A nanobody against a Lachnospiraceae HPt domain

The target was a histidine-containing phosphotransfer (HPt) domain protein from Lachnospiraceae. Its site was mostly helical and mixed hydrophobic side chains with amides and charged groups. All structures and binding effects described here were model predictions, and experiments might show otherwise.

Target sequence: MSELLDKCKAYGADVTGAMERFMDDEELYEMCLEQFADDPGFAGLEKAVGEKQYKEAFEHAHALKGVAGNLGLTPLFEAVCELVEPLRAEDYSNIDAEYARIEEERERLNKLIGR

Starting nanobody: EVQLVESGGGQVETGGSLRLSCQASGSVSSILLTAWFRQRPGKEREFVATIDVNNGKLTYGSSVKGRFTISRDNAKSTVYLQMNSLKPEDTAVYYCYAWTYAGNSWGQGTQVTVSS

In silico complex, binder last:
């Protein structure tokens, strides 16, 4: 458990803030982190972006942003924010690049939890 | 925002049973995981049981496995903790917890007292 928190710190996570929200319960935090990696919103976002369904993409990205922030996953949170704000503004000119950044951070999350 | 209200606590003799309920209201569709925690006298809050809303996976703390069962009724937005074969060391305040897209939510707790 402490090894996971060290990995999260090295990833760039705000471990202090996350542990406050999770009552310093490392087991709970790990369970939630593993569940988030499998969150159907990732597949939903990928599909919505690929089909240019940008209102649906916004809803998936907005939900992922909230969870990433709650878990303290700062690099993923920032990547999701970089997609959420253009979607909110209906500026679709760079969506594929913004989405690709999220996929990269998702892969880093998967490595963080041993996948 | 999700609100959680526990009920079903009380006093019971060793070997007895209780069933706790946790009713969720508000943005219940945002719930990702629900759990029960407890705080025994003089101890830190500790994990009791969880249910993953997406896949239904159940996880139990080692001290309660085989005696406690977590379940849910989605139509009533309610999570249950069936506590059997109760022991004095199960005396605690039991808290309902929900992890949601908007953050963490905790109930105010319900007291369970197991007398010898």
């Amino acid at each position: 458990m402490s090894e996971l928190l060290d990995k999260c710190k090295a990833y760039g996570a705000d471990v202090t803030g996350a542990m406050e929200r999770f009552m310093d319960d490392e087991e709970l935090y790990e369970m939630c982190l593993e569940q988030f990696a499998d969150d159907p919103g990732f597949a939903g976002l990928e599909k919505a972006v690929g089909e240019k369904q940008y209102k649906e993409a916004f809803e998936h990205a907005h939900a992922l942003k909230g969870v990433a922030g709650n878990l303290g996953l700062t690099p993923l949170f920032e990547a999701v924010c970089e997609l959420v704000e253009p979607l909110r503004a209906e500026d679709y000119s760079n969506i594929d690049a913004e989405y690709a950044r999220i996929e990269e951070e998702r892969e880093r999350l998967n490595k963080l939890i041993g996948r | 925002e999700v609100q959680l209200v526990e009920s079903g606590g009380g006093q019971v003799e060793t070997g007895g049973s209780l069933r706790l309920s946790c009713q969720a209201s508000g943005s219940v569709s945002s719930i990702l995981l629900t759990a029960w925690f407890r705080q025994r006298p003089g101890k830190e809050r500790e994990f009791v049981a969880t249910i993953d809303v997406n896949n239904g996976k159940l996880t139990y703390g080692s001290s309660v496995k085989g005696r406690f069962t977590i379940s849910r009724d989605n139509a009533k937005s309610t999570v249950y903790l069936q506590m059997n074969s109760l022991k004095p060391e199960d005396t605690a305040v039991y808290y309902c917890y929900a992890w949601t897209y908007a953050g963490n939510s905790w109930g105010q707790g319900t007291q369970v007292t197991v007398s010898s």

Residues are numbered sequentially along each chain, without an antibody numbering scheme. At the start, the nanobody's CDR1 and CDR2 lay near target Q35, CDR3 reached F22, V67 and N70, and the framework covered M23, L28 and M31. Each design edited the nanobody and was compared with the incumbent, the best design up to that point.

The edit A102S, in CDR3, was predicted to come out ahead of the starting nanobody. Neither alanine nor serine kept a steady contact with the target, so the contacts did not explain the gain. This design became the incumbent.

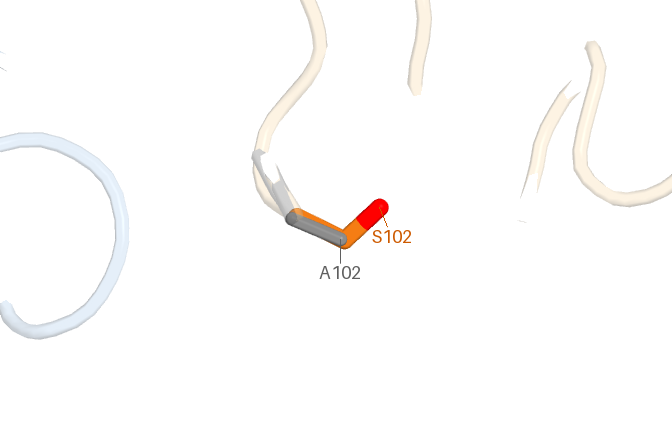
A102S is shown with no target residue near enough to draw; close-ups colour the old side chain gray, the new one orange and target residues blue. Throughout, dashed lines are the polar contacts of just the one model drawn; the text goes by what most predictions agree on, which may be fewer bonds.

The N104H variant, also in CDR3, looked like a worse binder in the model. Asparagine had hydrogen-bonded to target N70, whereas histidine lay against target R21 and F22 and bonded to the R21 backbone. Binder D52 also left target Q35 and sat near the like charge of D38. The new contacts apparently did not repay these costs, and N104 stayed.

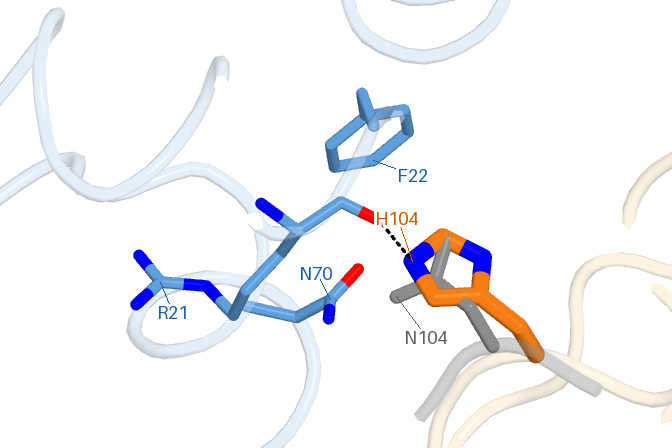
N104H is shown with target R21, F22 and N70.

Together, V53L in CDR2 and Y101G in CDR3 were predicted to tighten binding. L53 grazed target Q35, and glycine gave up the tyrosine's packing against target A63 and V67. Binder S102 now rested on target G66, while N104 reached R21 and bonded to its backbone. Removing the ring may have let CDR3 settle closer, though neither edit was tried alone. Both entered the incumbent.

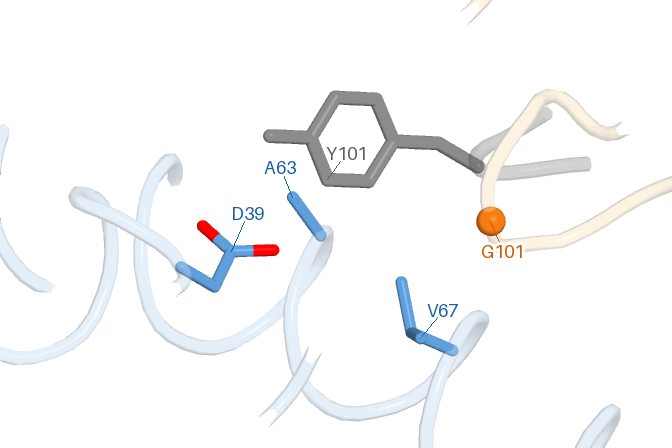
Y101G is shown with target D39, A63 and V67.

The W99Y variant was computed to be a much weaker binder. This CDR3 tryptophan had spanned target F22, C32, Q35, V67 and L71 and hydrogen-bonded to N70. Tyrosine kept F22, C32 and Q35 but lost the rest, suggesting that a single ring could not bridge the patch. W99 was retained.

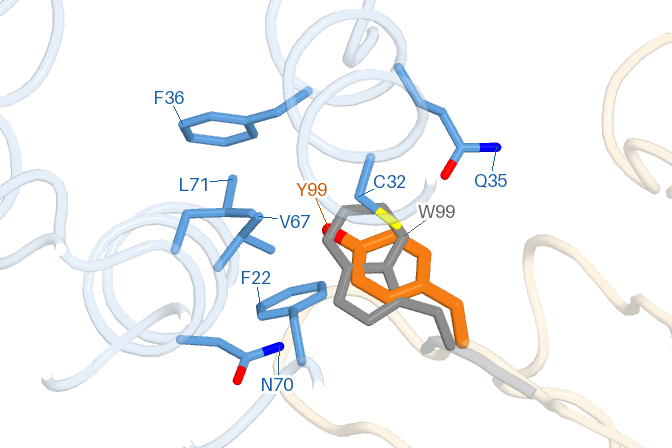
W99Y is shown with target F22, C32, Q35, F36, V67, N70 and L71.

With L33F in CDR1 and N104A, the modelled binder engaged the target far less strongly, and could not be placed reliably. Leucine had lightly touched target L28, M31, C32 and Q35. A rigid ring might have crowded that spot, while alanine lacked the amide that had bonded to target R21 and N70. Neither edit was kept.

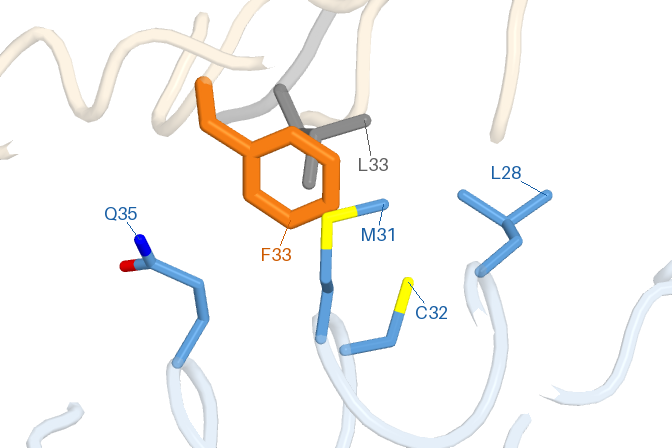
L33F is shown with target L28, M31, C32 and Q35.

A design carrying L32K in CDR1 and N54L in CDR2 was expected to outperform the incumbent. Lysine preserved the backbone hydrogen bond to target Q35 and added a salt bridge with D39. Leucine extended position 54's packing from target Q35 to D38 and P40. Charge pairing and broader packing could each have helped, and both edits were carried forward.

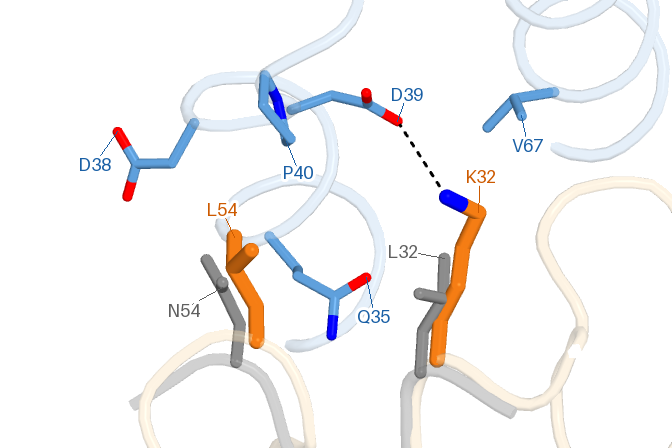
N54L and L32K are shown with target Q35, D38, D39, P40 and V67.

The variant with T50F and L54K, both in CDR2, looked like a far worse binder in the prediction. Phenylalanine met target M31, as threonine had. Lysine kept target P40 but lost Q35 and D38, and formed no salt bridge despite the nearby acids. Binder N104 also lost target R21. Either edit could have disturbed the fit, and the incumbent stood.

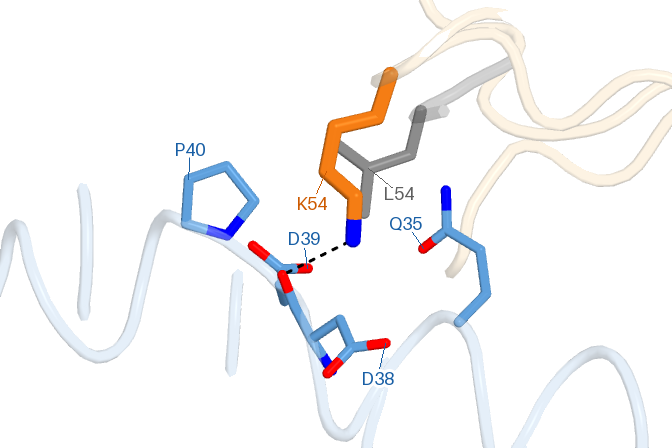
L54K is shown with target Q35, D38, D39 and P40.

Combining W99F with G101R was predicted to loosen binding greatly. Phenylalanine kept much of the hydrophobic packing but lost target Q35 and, lacking the indole NH, the hydrogen bond to N70. Arginine lay against target A63 and V67, with a backbone bond to V67, while binder S102 lost G66 and its own backbone bond to N70. The weakened hold on N70 may have mattered, and the pair was dropped.

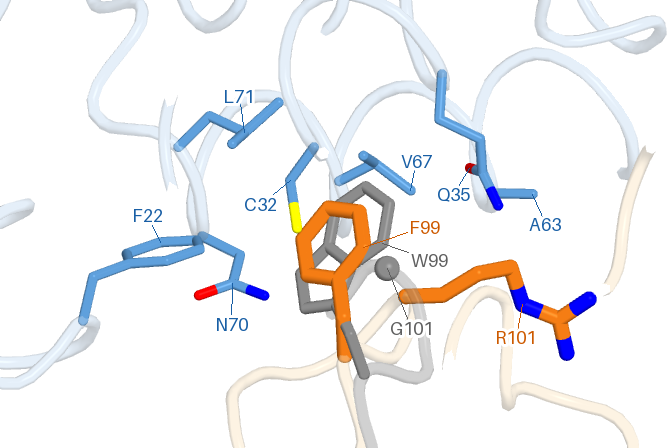
W99F and G101R are shown with target F22, C32, Q35, A63, V67, N70 and L71.

The L33E variant was a much weaker binder by computation, with no dependable binding geometry. The leucine's contacts had been light, but its neighbours included the nonpolar target residues L28, M31 and C32. Burying a carboxylate there would probably have cost hydration without supplying a partner charge. L33 remained.

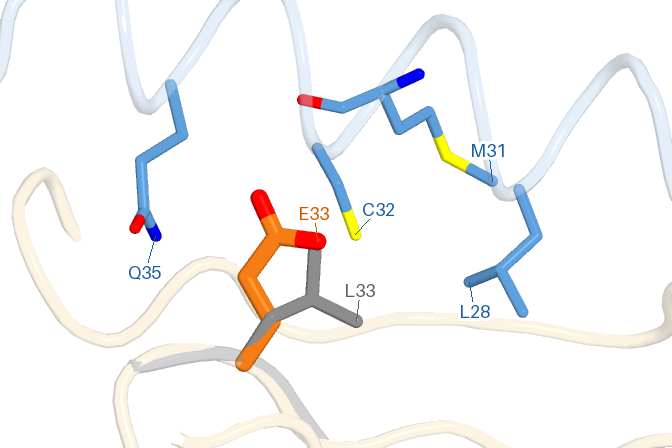
L33E, laid onto the incumbent's pose, is shown with target L28, M31, C32 and Q35.

With S102Y and N104R, predicted engagement fell far below the incumbent's. Tyrosine kept the serine's contacts and added packing and a hydrogen bond at target A63. Arginine held target R21 but lost N70, as histidine had, and binder W99 slipped off Q35. Those losses may have outweighed the additions, and neither edit survived.

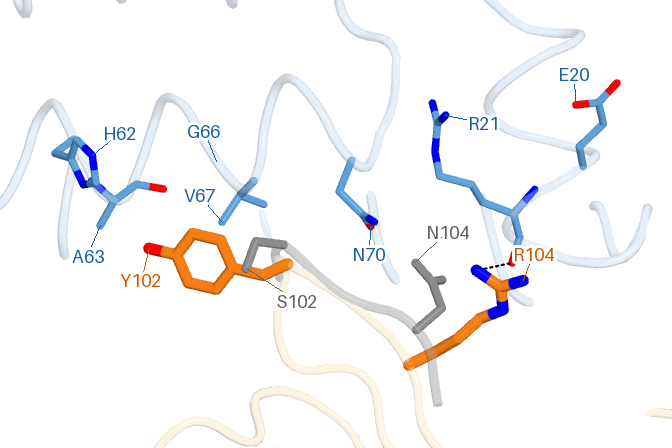
S102Y and N104R are shown with target E20, R21, H62, A63, G66, V67 and N70.

The design with L54R and G101N was expected to fall far behind, and its position on the target was uncertain. It gave up the leucine that covered target Q35, D38 and P40, and put a side chain where glycine had skimmed G66, V67 and N70. The cause could not be assigned, and the incumbent was unchanged.

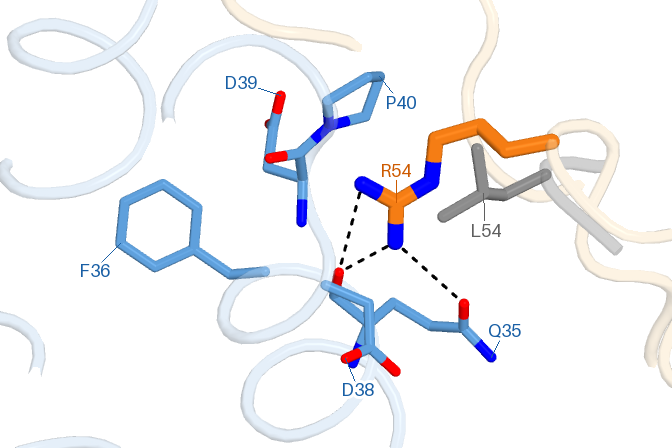
L54R is shown with target Q35, F36, D38, D39 and P40.

The variant carrying K32N and S102V appeared to be a far poorer binder in the model. Asparagine only brushed target Q35, losing the backbone bond there and the salt bridge with D39. Valine lay against target G66 and V67 but lost the backbone bond to N70. The added nonpolar contact seemingly could not replace these polar links, so K32 and S102 stayed.

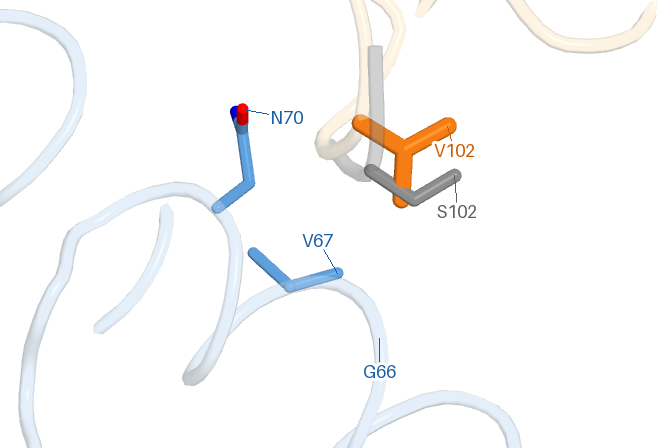
S102V is shown with target G66, V67 and N70.

Pairing L33M with G101D was predicted to leave binding much looser. Methionine grazed target C32 and Q35 but missed L28 and M31, and aspartate made only faint contacts around V67. The whole nanobody shifted, separating its T50 from target M31 and its S102 from G66 and N70. Either edit might have caused the shift, and both were discarded.

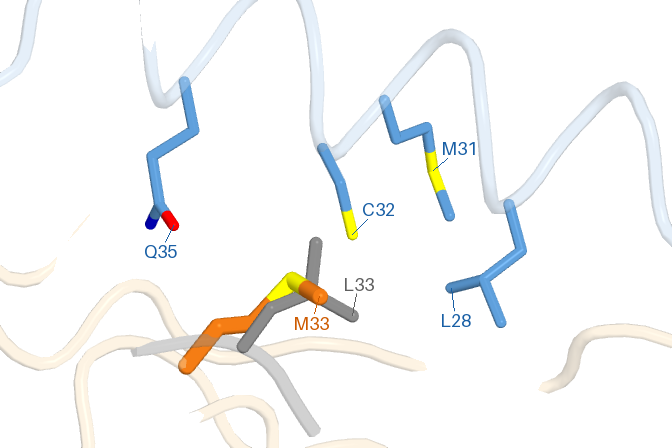
L33M is shown with target L28, M31, C32 and Q35.

The variant with Y97T and W99I, both in CDR3, was computed to be far weaker and had no trustworthy placement. Tyrosine had rested on target L28, and tryptophan had stretched from F22 to L71. The smaller branched residues probably left this hydrophobic surface poorly covered. The incumbent kept its rings.

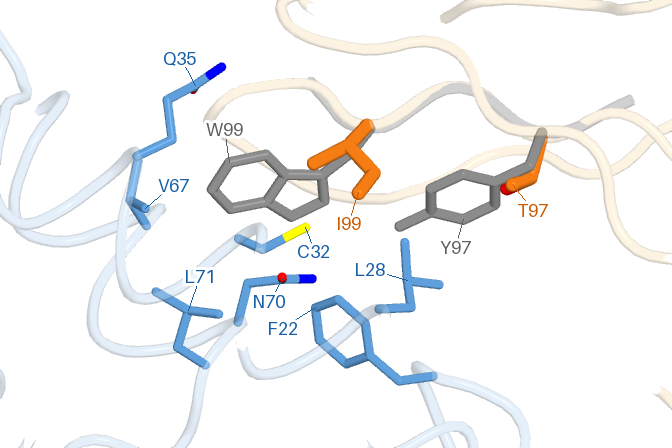
W99I and Y97T, laid onto the incumbent's pose, are shown with target F22, L28, C32, Q35, V67, N70 and L71.

With D52L in CDR2 and N104W, the modelled nanobody held the target far less strongly. Leucine still touched target Q35 but could not reproduce the aspartate's hydrogen bond. Tryptophan lay against target R21 without bonding to its backbone or to N70, and binder S102 lost its bond to N70 too. Bulk seemed a poor substitute for hydrogen bonds here, and neither edit was adopted.

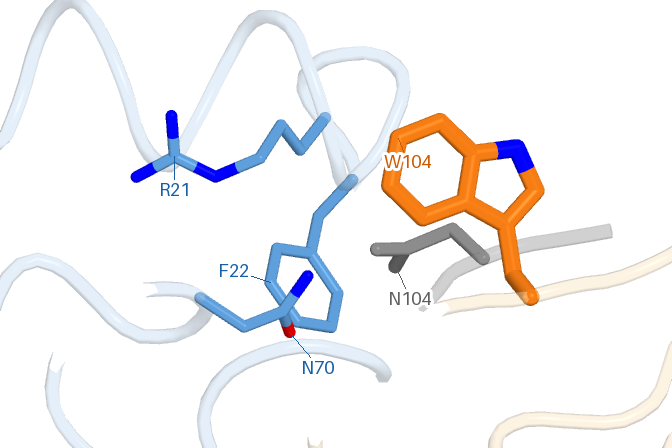
N104W is shown with target R21, F22 and N70.

The design with Y97F and G101S was expected to trail the incumbent. Phenylalanine preserved the packing against target L28, and serine brushed G66 and V67. Binder S102, however, lost target G66 and N70, as it had with arginine or aspartate at 101. A side chain there may have displaced the loop, although the missing tyrosine hydroxyl could also have contributed. The incumbent stood.

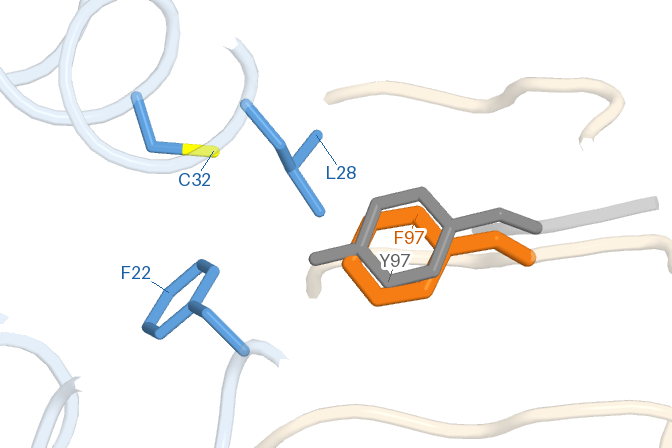
Y97F is shown with target F22, L28 and C32.

The best design overall carried L32K, V53L, N54L, Y101G and A102S. It was predicted to bind far better than the starting nanobody, with a confidently modelled interface.

Final nanobody: EVQLVESGGGQVETGGSLRLSCQASGSVSSIKLTAWFRQRPGKEREFVATIDLLNGKLTYGSSVKGRFTISRDNAKSTVYLQMNSLKPEDTAVYYCYAWTGSGNSWGQGTQVTVSS

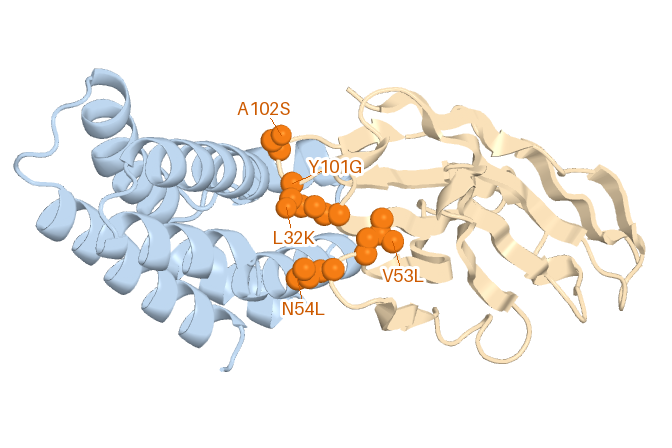
The final complex is shown with the target in pale blue, the binder in pale orange and side chains that differ from the start as orange spheres.

The predictions favored tryptophan at binder position 99, covering target F22, C32, V67 and L71 while bonding to N70. They also favored a compact CDR3, with glycine at 101, serine at 102 and asparagine at 104 linking target N70 to the R21 backbone. Around target Q35, the preferred residues were leucine at 33, a hydrogen-bonding aspartate at 52, leucine at 54 reaching P40, and lysine at 32 pairing with D39. Binder Y97 and the framework residues F37, F47 and W106 covered the nonpolar stretch of target M23, L28 and M31.

The predictions disfavored a smaller ring at 99, a negative charge at 33 and replacements at 104 that gave up target N70, each supported by an edit made alone. The cases against a side chain at 101 and a positive charge at 54 were less certain, because they rested on paired edits.